The target is a rhodanese domain-containing protein from Gemmatimonadota, possibly a single domain of it: MKRAGCEVLLDIREKMEPRPVGVPDDIEAAGLEYINIPVGHARGSDATLARIRETVKQLVDKKRKAFFYCSSGNRVGASLIPYLMLDQGFEQEDAVNTAMRCGMRSAELMEWALDYVKRQTAST

The starting design is a 68-residue minibinder: QRRRRRRRRLSFRVRDDDGEEEEYYIDGAPFDPGETFTHIAALNGRLRLFLLRINEDGELELIDEIRQ

Computed backbone of the complex, before any changes:
């Protein structure tokens, strides 16, 4: 049986949110990379979604094992939509369904992500 | 308390396209029950997503697997 260790924790909680005891210090002490890209409870910037999209793309392309984390999956699910649609070719319905299965529940965060995708794919 | 400093390994198992089991794990992270994670991977060029949750016993549980 093959075994693969996580190499990266991608944490998209805001800086002021409490974390479990040991995050990030014990994560880093275990040799993992800890990345924080803060996502709030309401719409954020295009730059935030772009940074998450690029980070996920690089981790997947380089086959680095990563756990994507925000507590309940709401923000993780929404923030994955750009990568799924723009880099993996998901249709909108499939990307939204996937995000919901990951834990997305917020219409506002969903619309933030879909609006970003629309702007990135806007025609001439 | 020395036991609280021990690194905790959380793990889940998946089956690859050849039918071989793989175990994915994360060391050093005493996460709270109810927290969730998404592990995203490309296996043989195909995207797979794993929804994971920490159960009430503090163990990592695979809740859903999404294949493209």
């Amino acid at each position: 049986m093959k075994r693969a260790g996580c190499e990266v924790l991608l944490d998209i909680r805001e800086k002021m949110e409490p974390r479990p005891v040991g995050v990030p210090d014990d994560i880093e002490a275990a040799g993992l990379e800890y990345i924080n890209i803060p996502v709030g409870h309401a719409r954020g910037s295009d730059a935030t979604l772009a940074r998450i999209r690029e980070t996920v793309k690089q981790l997947v392309d380089k086959k680095r094992k990563a756990f994507f984390y925000c507590s309940s999956g709401n923000r993780v699910g929404a923030s994955l939509i750009p990568y799924l649609m723009l880099d993996q070719g998901f249709e909108q319905e499939d990307a939204v369904n996937t995000a919901m299965r990951c834990g997305m529940r917020s219409a506002e965060l969903m619309e933030w992500a879909l609006d970003y995708v629309k702007r990135q794919t806007a025609s001439t | 308390q020395r036991r609280r400093r021990r690194r905790r390994r959380l793990s889940f198992r998946v089956r690859d396209d050849d039918g071989e089991e793989e175990e994915y794990y994360i060391d050093g992270a005493p996460f709270d029950p109810g927290e969730t994670f998404t592990h995203i991977a490309a296996l043989n060029g195909r995207l797979r997503l794993f929804l994971l949750r920490i159960n009430e016993d503090g163990e990592l549980e695979l809740i859903d697997e999404i294949r493209q």

The site centres on the target's strand from Ala66 to Tyr69, flanked by its N-terminal strand, a loop around Val21 and helices carrying Val60, Gln88 and Arg101. Every structure and effect described here is computed, not measured. Swaps always refer to the binder.

The first step is Phe31Leu/Leu47Arg. Phe31 rests on target Leu9, Val23 and Tyr69, and Leu47 on target Tyr83, Gln88 and Phe90. Is the variant predicted to out-bind the starting design? No, it falls far short, and cannot be placed reliably on the target. Shrinking an aromatic anchor or pushing charge into a largely nonpolar patch could each be responsible.

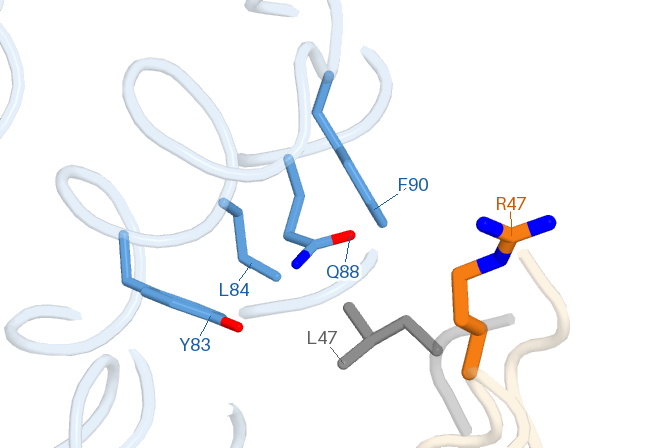
Leu47Arg, laid onto the earlier pose near target Tyr83, Gln88 and Phe90, with the old side chain gray, the new one orange and target residues blue. Each close-up shows one of several predicted models, with close polar atoms joined by dashes; the discussion ignores those that don't recur across predictions.

Next comes Pro30Asp/Glu35Asp/His39Phe. Pro30 grazes target Pro20 and Val21, Glu35 pairs with target Arg13 and hydrogen-bonds to Tyr69, and His39 lies against target Lys65 and Phe67. Does predicted affinity improve? Yes, and all three swaps are carried forward. Asp30 makes a backbone hydrogen bond to target Val21, plausibly because it has the amide hydrogen proline lacks. Asp35 trades the salt bridge for a hydrogen bond to target Ser71, and Phe39 packs along target Lys65 to Phe67. Their individual shares are unknown.

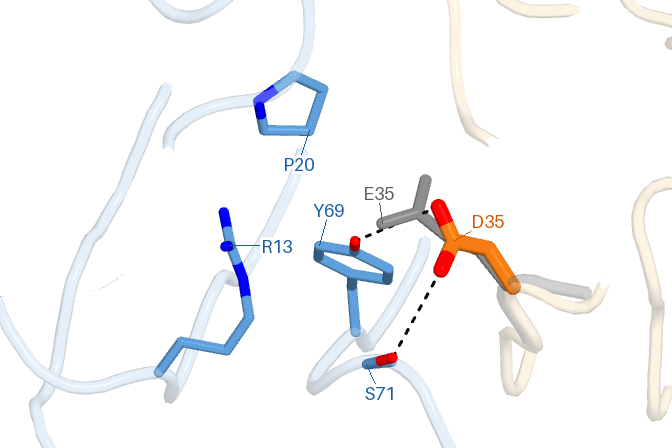
Glu35Asp with target Arg13, Pro20, Tyr69 and Ser71.

Tyr25 covers target Ala4 and Gly5 and pairs with the Cys6 backbone, while Gly28 only brushes the target. With Tyr25Leu/Gly28Glu, is binding predicted to drop? Yes, it drops. Leu25 hardly reaches the target, and Glu28 finds no lasting partner. Losing the ring, or glycine's flexibility, may unsettle the strand pairing.

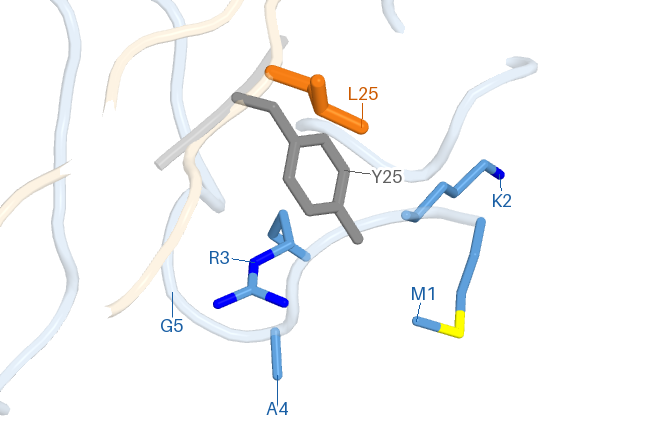
Tyr25Leu beside target Met1 through Gly5.

Glu23 just skims target Arg3 and Ala4, while Ile40 bonds to the target's Ala66 backbone and leans on Phe68. What is the predicted consequence of Glu23Ser/Ile40Thr? Reduced binding. Ser23 actually gains backbone bonds to target Lys2 and Ala4, and Thr40 keeps isoleucine's partners, so the contacts do not explain it. Threonine may be too polar for those greasy surroundings.

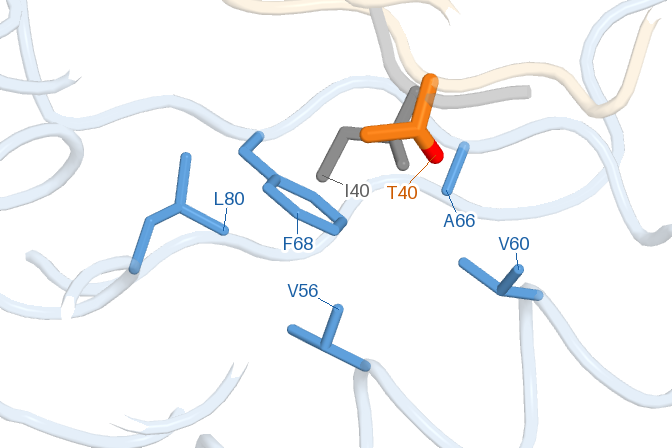
Ile40Thr among target Val56, Val60, Ala66, Phe68 and Leu80.

Consider Arg7His, at a loop residue that forms a salt bridge with target Asp26. Does it raise, lower or preserve predicted binding? It preserves it, and the swap is not kept. His7 hydrogen-bonds to the same aspartate and touches target Val21, apparently an even trade.

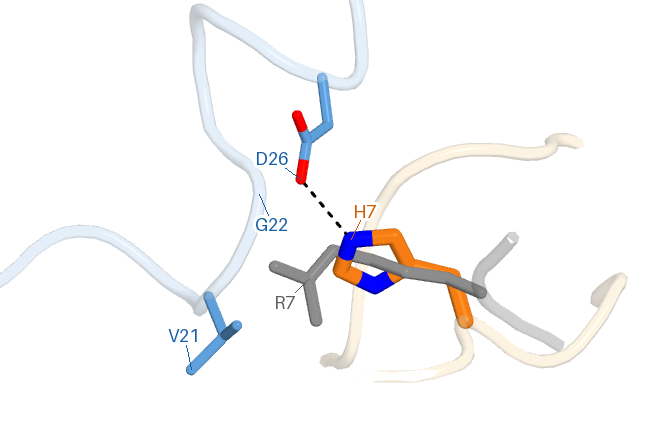
Arg7His near target Val21, Gly22 and Asp26.

Leu52 sits against target Phe67. What does Leu52Val do to the modelled interaction? It tightens it, giving a new best design so far. Val52 still meets that ring. Binder Ile26 and Ala29 now reach target Ile27, though some bonding to Ser71 is lost. The smaller, strand-friendly valine may let the sheet settle more comfortably.

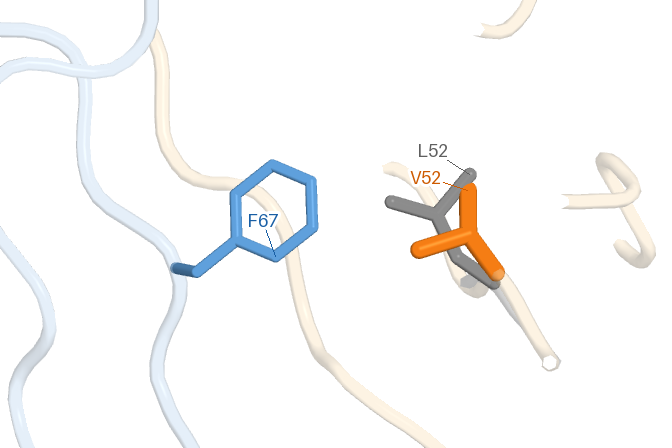
Leu52Val next to target Phe67.

Phe37 packs against target Phe67 and Tyr69, and Leu51 against target Cys102. Can Phe37Leu/Leu51Val be expected to out-bind the best design so far? Yes, and both swaps stay. Each keeps its partners, while binder Phe31 regains target Leu9 and Tyr69. Trimming bulk perhaps makes room for that ring.

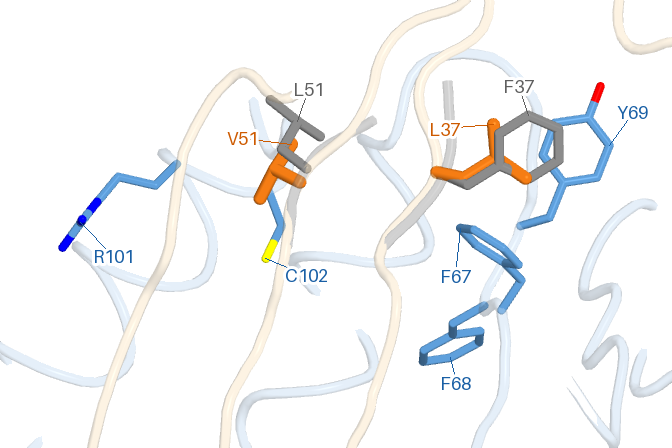
Phe37Leu/Leu51Val with target Phe67, Phe68, Tyr69, Arg101 and Cys102.

Tyr25 now spans target Arg3 to Gly5, and Asp64 forms a salt bridge with target Arg101. Does Tyr25Leu/Asp64Arg show enhanced predicted affinity? No, it is greatly diminished. Leu25 retains the backbone pairing but packs only against target Gly5. Arg64 bonds to the target's Arg101 backbone yet brings like charges together. Repulsion and thinner packing probably both count.

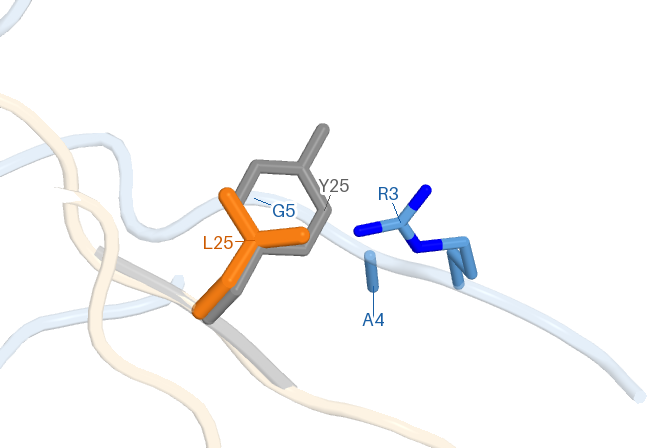
Tyr25Leu over target Arg3, Ala4 and Gly5.

Suppose Thr36Ile/Ala42Val is introduced, where Thr36 pairs with the target's Ser71 backbone and touches Ser72, and Ala42 scarcely reaches target Val60 and Lys63. Is binding predicted to drop? No, it rises, and the pair is adopted. Ile36 keeps threonine's contacts, and Val42 closes the gap to both its neighbours. Better filling by branched residues that suit a strand is a likely reason.

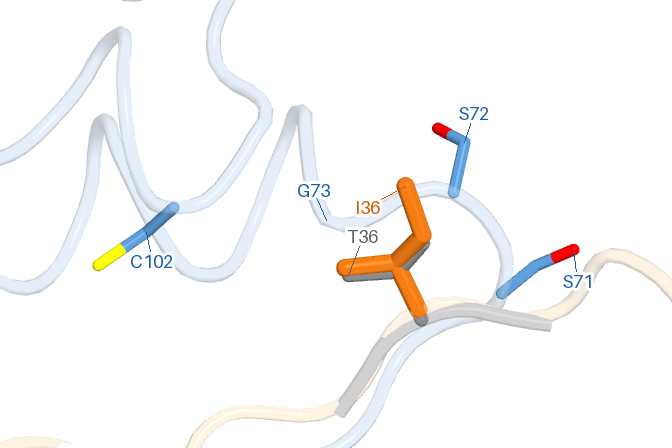
Thr36Ile with target Ser71, Ser72, Gly73 and Cys102.

Ala29 hovers near target Ile27, Asp30 holds the target's Val21 backbone, and Leu37 lies on target Phe67 and Tyr69. How does Ala29Val/Asp30Ser/Leu37Phe come out? With reduced predicted binding. Val29 reaches target Ile27 and the other two keep their partners, but binder Val52 loses target Phe67. The restored ring may crowd that area, though it is not tested alone.

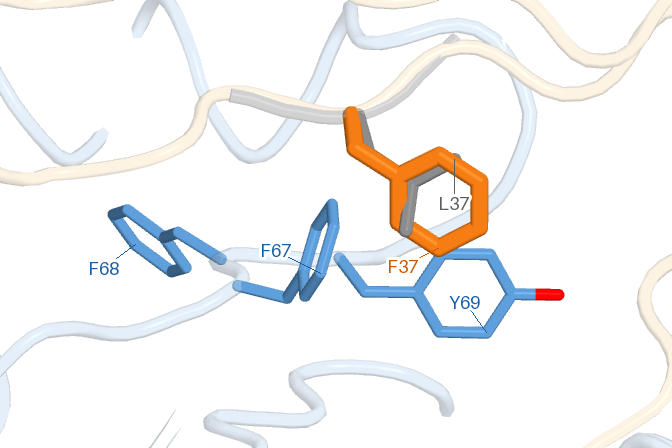
Leu37Phe against target Phe67, Phe68 and Tyr69.

Take Tyr25Trp/Leu47Val, with Tyr25 still on the target's N-terminal strand and Leu47 touching target Val60 and Gln88. Is predicted binding raised, lowered or preserved? Lowered. Trp25 finds no new partners, and Val47 no longer reaches target Gln88. The bigger ring seems to add little, while the shorter chain gives up packing.

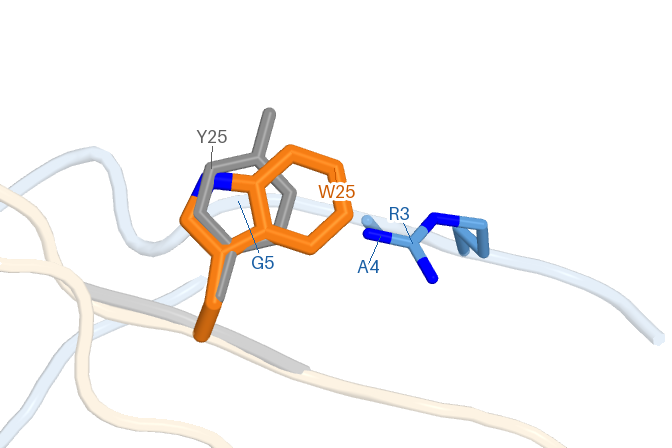
Tyr25Trp above target Arg3, Ala4 and Gly5.

Leu37 meets the target's aromatic pair, Val42 its Val60 and Lys63, and Asp64 its Arg101. What does Leu37Asn/Val42Glu/Asp64Asn do to the computed interaction? It loosens it. Glu42 gains a salt bridge to target Lys63, but Asn64 exchanges its own for a hydrogen bond to the target's backbone. Asn37 presses a polar amide against the rings, which probably carries a desolvation cost.

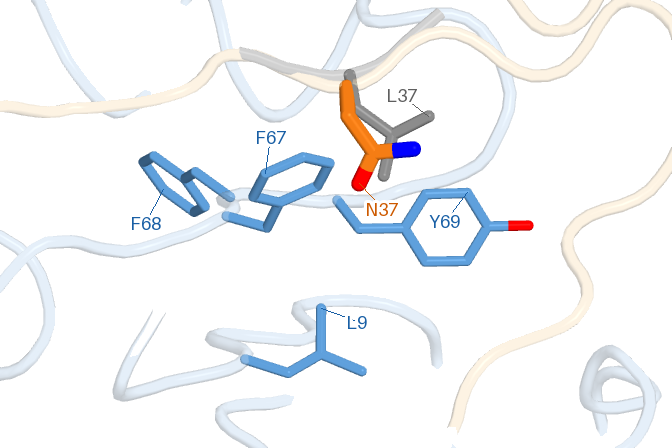
Leu37Asn with target Leu9, Phe67, Phe68 and Tyr69.

Phe31 packs against target Pro20 and Tyr69, and Glu65 bonds to target Arg101 through backbone. Is Phe31Glu/Glu65Ile predicted to beat the best design so far? No, it falls far short. Ile65 keeps its bond. Glu31 hydrogen-bonds to target Tyr69 but leaves Pro20, and binder Asp30 lets go of target Val21. The loop appears to depend on the ring at 31.

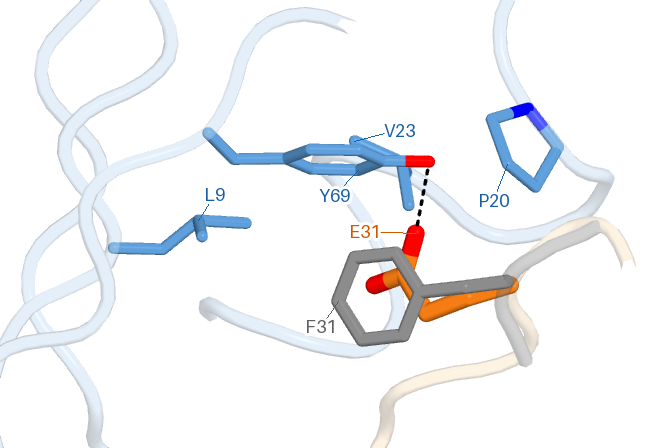
Phe31Glu among target Leu9, Pro20, Val23 and Tyr69.

Tyr25Leu/Asp30Leu alters the residues holding the target's N-terminal strand and Val21. Is predicted affinity enhanced? No, it is sharply diminished. Leu25 keeps only a backbone link to target Cys6, and Leu30 swaps its hydrogen bond for packing on target Val21 and Ile27. Weakening two neighbouring attachments may compound the cost.

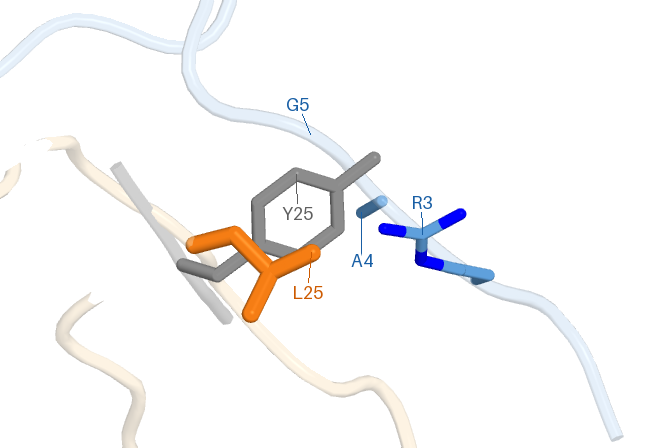
Tyr25Leu alongside target Arg3, Ala4 and Gly5.

The binder's terminal Gln68 touches target Phe90. With Gln68Phe, is binding predicted to drop? No, it stays level, and glutamine remains. The new ring adds target Leu84 and Gln88, but binder Leu47 loses Gln88 and binder Thr38 loses target Cys102. The gains and losses may cancel.

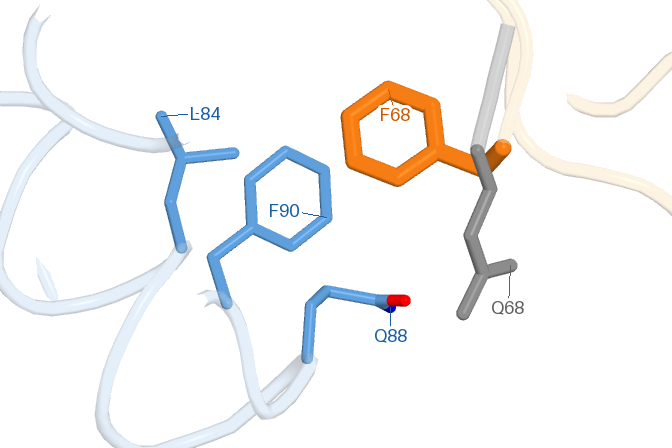
Gln68Phe near target Leu84, Gln88 and Phe90.

Tyr24 lies on target Ala4 and Lys65, and Asp30 bonds to target Val21. What is the predicted effect of Tyr24Trp/Asp30Ile? Reduced binding. Both keep those contacts, and Ile30 adds packing on Val21. Binder Glu21 and Leu60 slip off target Met1 and Phe67, respectively, but the contacts offer no clear explanation.

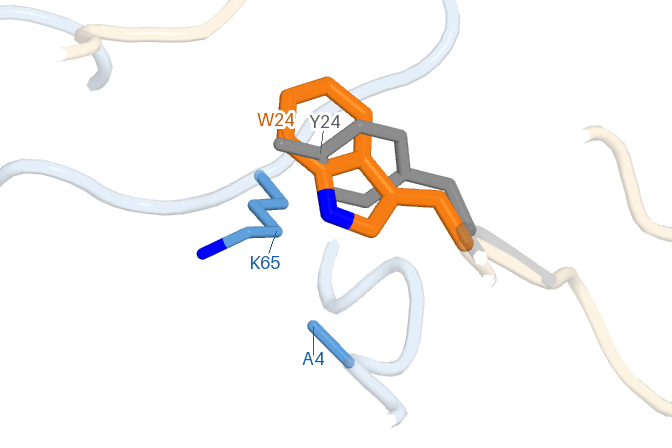
Tyr24Trp with target Ala4 and Lys65.

The best design overall carries Pro30Asp/Glu35Asp/Thr36Ile/Phe37Leu/His39Phe/Ala42Val/Leu51Val/Leu52Val. It is predicted to bind far better than the start, with a confidently modelled interface: QRRRRRRRRLSFRVRDDDGEEEEYYIDGADFDPGDILTFIAVLNGRLRLFVVRINEDGELELIDEIRQ

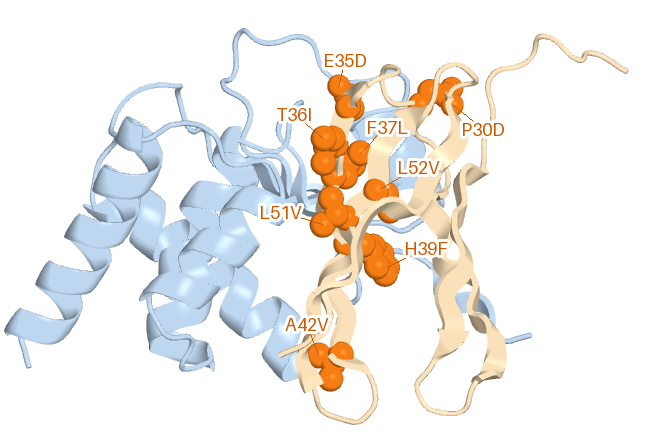
The final complex, with the target pale blue, the binder pale orange and side chains that differ from the start as orange spheres.

The predictions favor a binder that pairs backbone with the target in two places: binder residues 23 and 25 along target Lys2 to Cys6, and binder residues 36, 38 and 40 along target Ala66 to Ser71. Around target Phe67 and Tyr69, they favor fitted hydrophobic side chains, with binder Phe31 and Phe39 beside the leaner Leu37 and Val52. Binder Ile40, Val42 and Leu47 supply nonpolar packing near target Phe68 and Val60.

At the edges, they favor binder Tyr25 over the target's N-terminal strand, Asp30 at its Val21 loop and Asp64 opposite its Arg101. Binder positions 7 and 68 tolerate the alternatives tried. The changes to avoid are losing the ring at 31, replacing Tyr25 or Asp30, removing the negative charge at 64, and putting polar groups at 37, 40 or 47. Each of these is tried only alongside other swaps, so the warnings are inferences, strongest where the pattern repeats.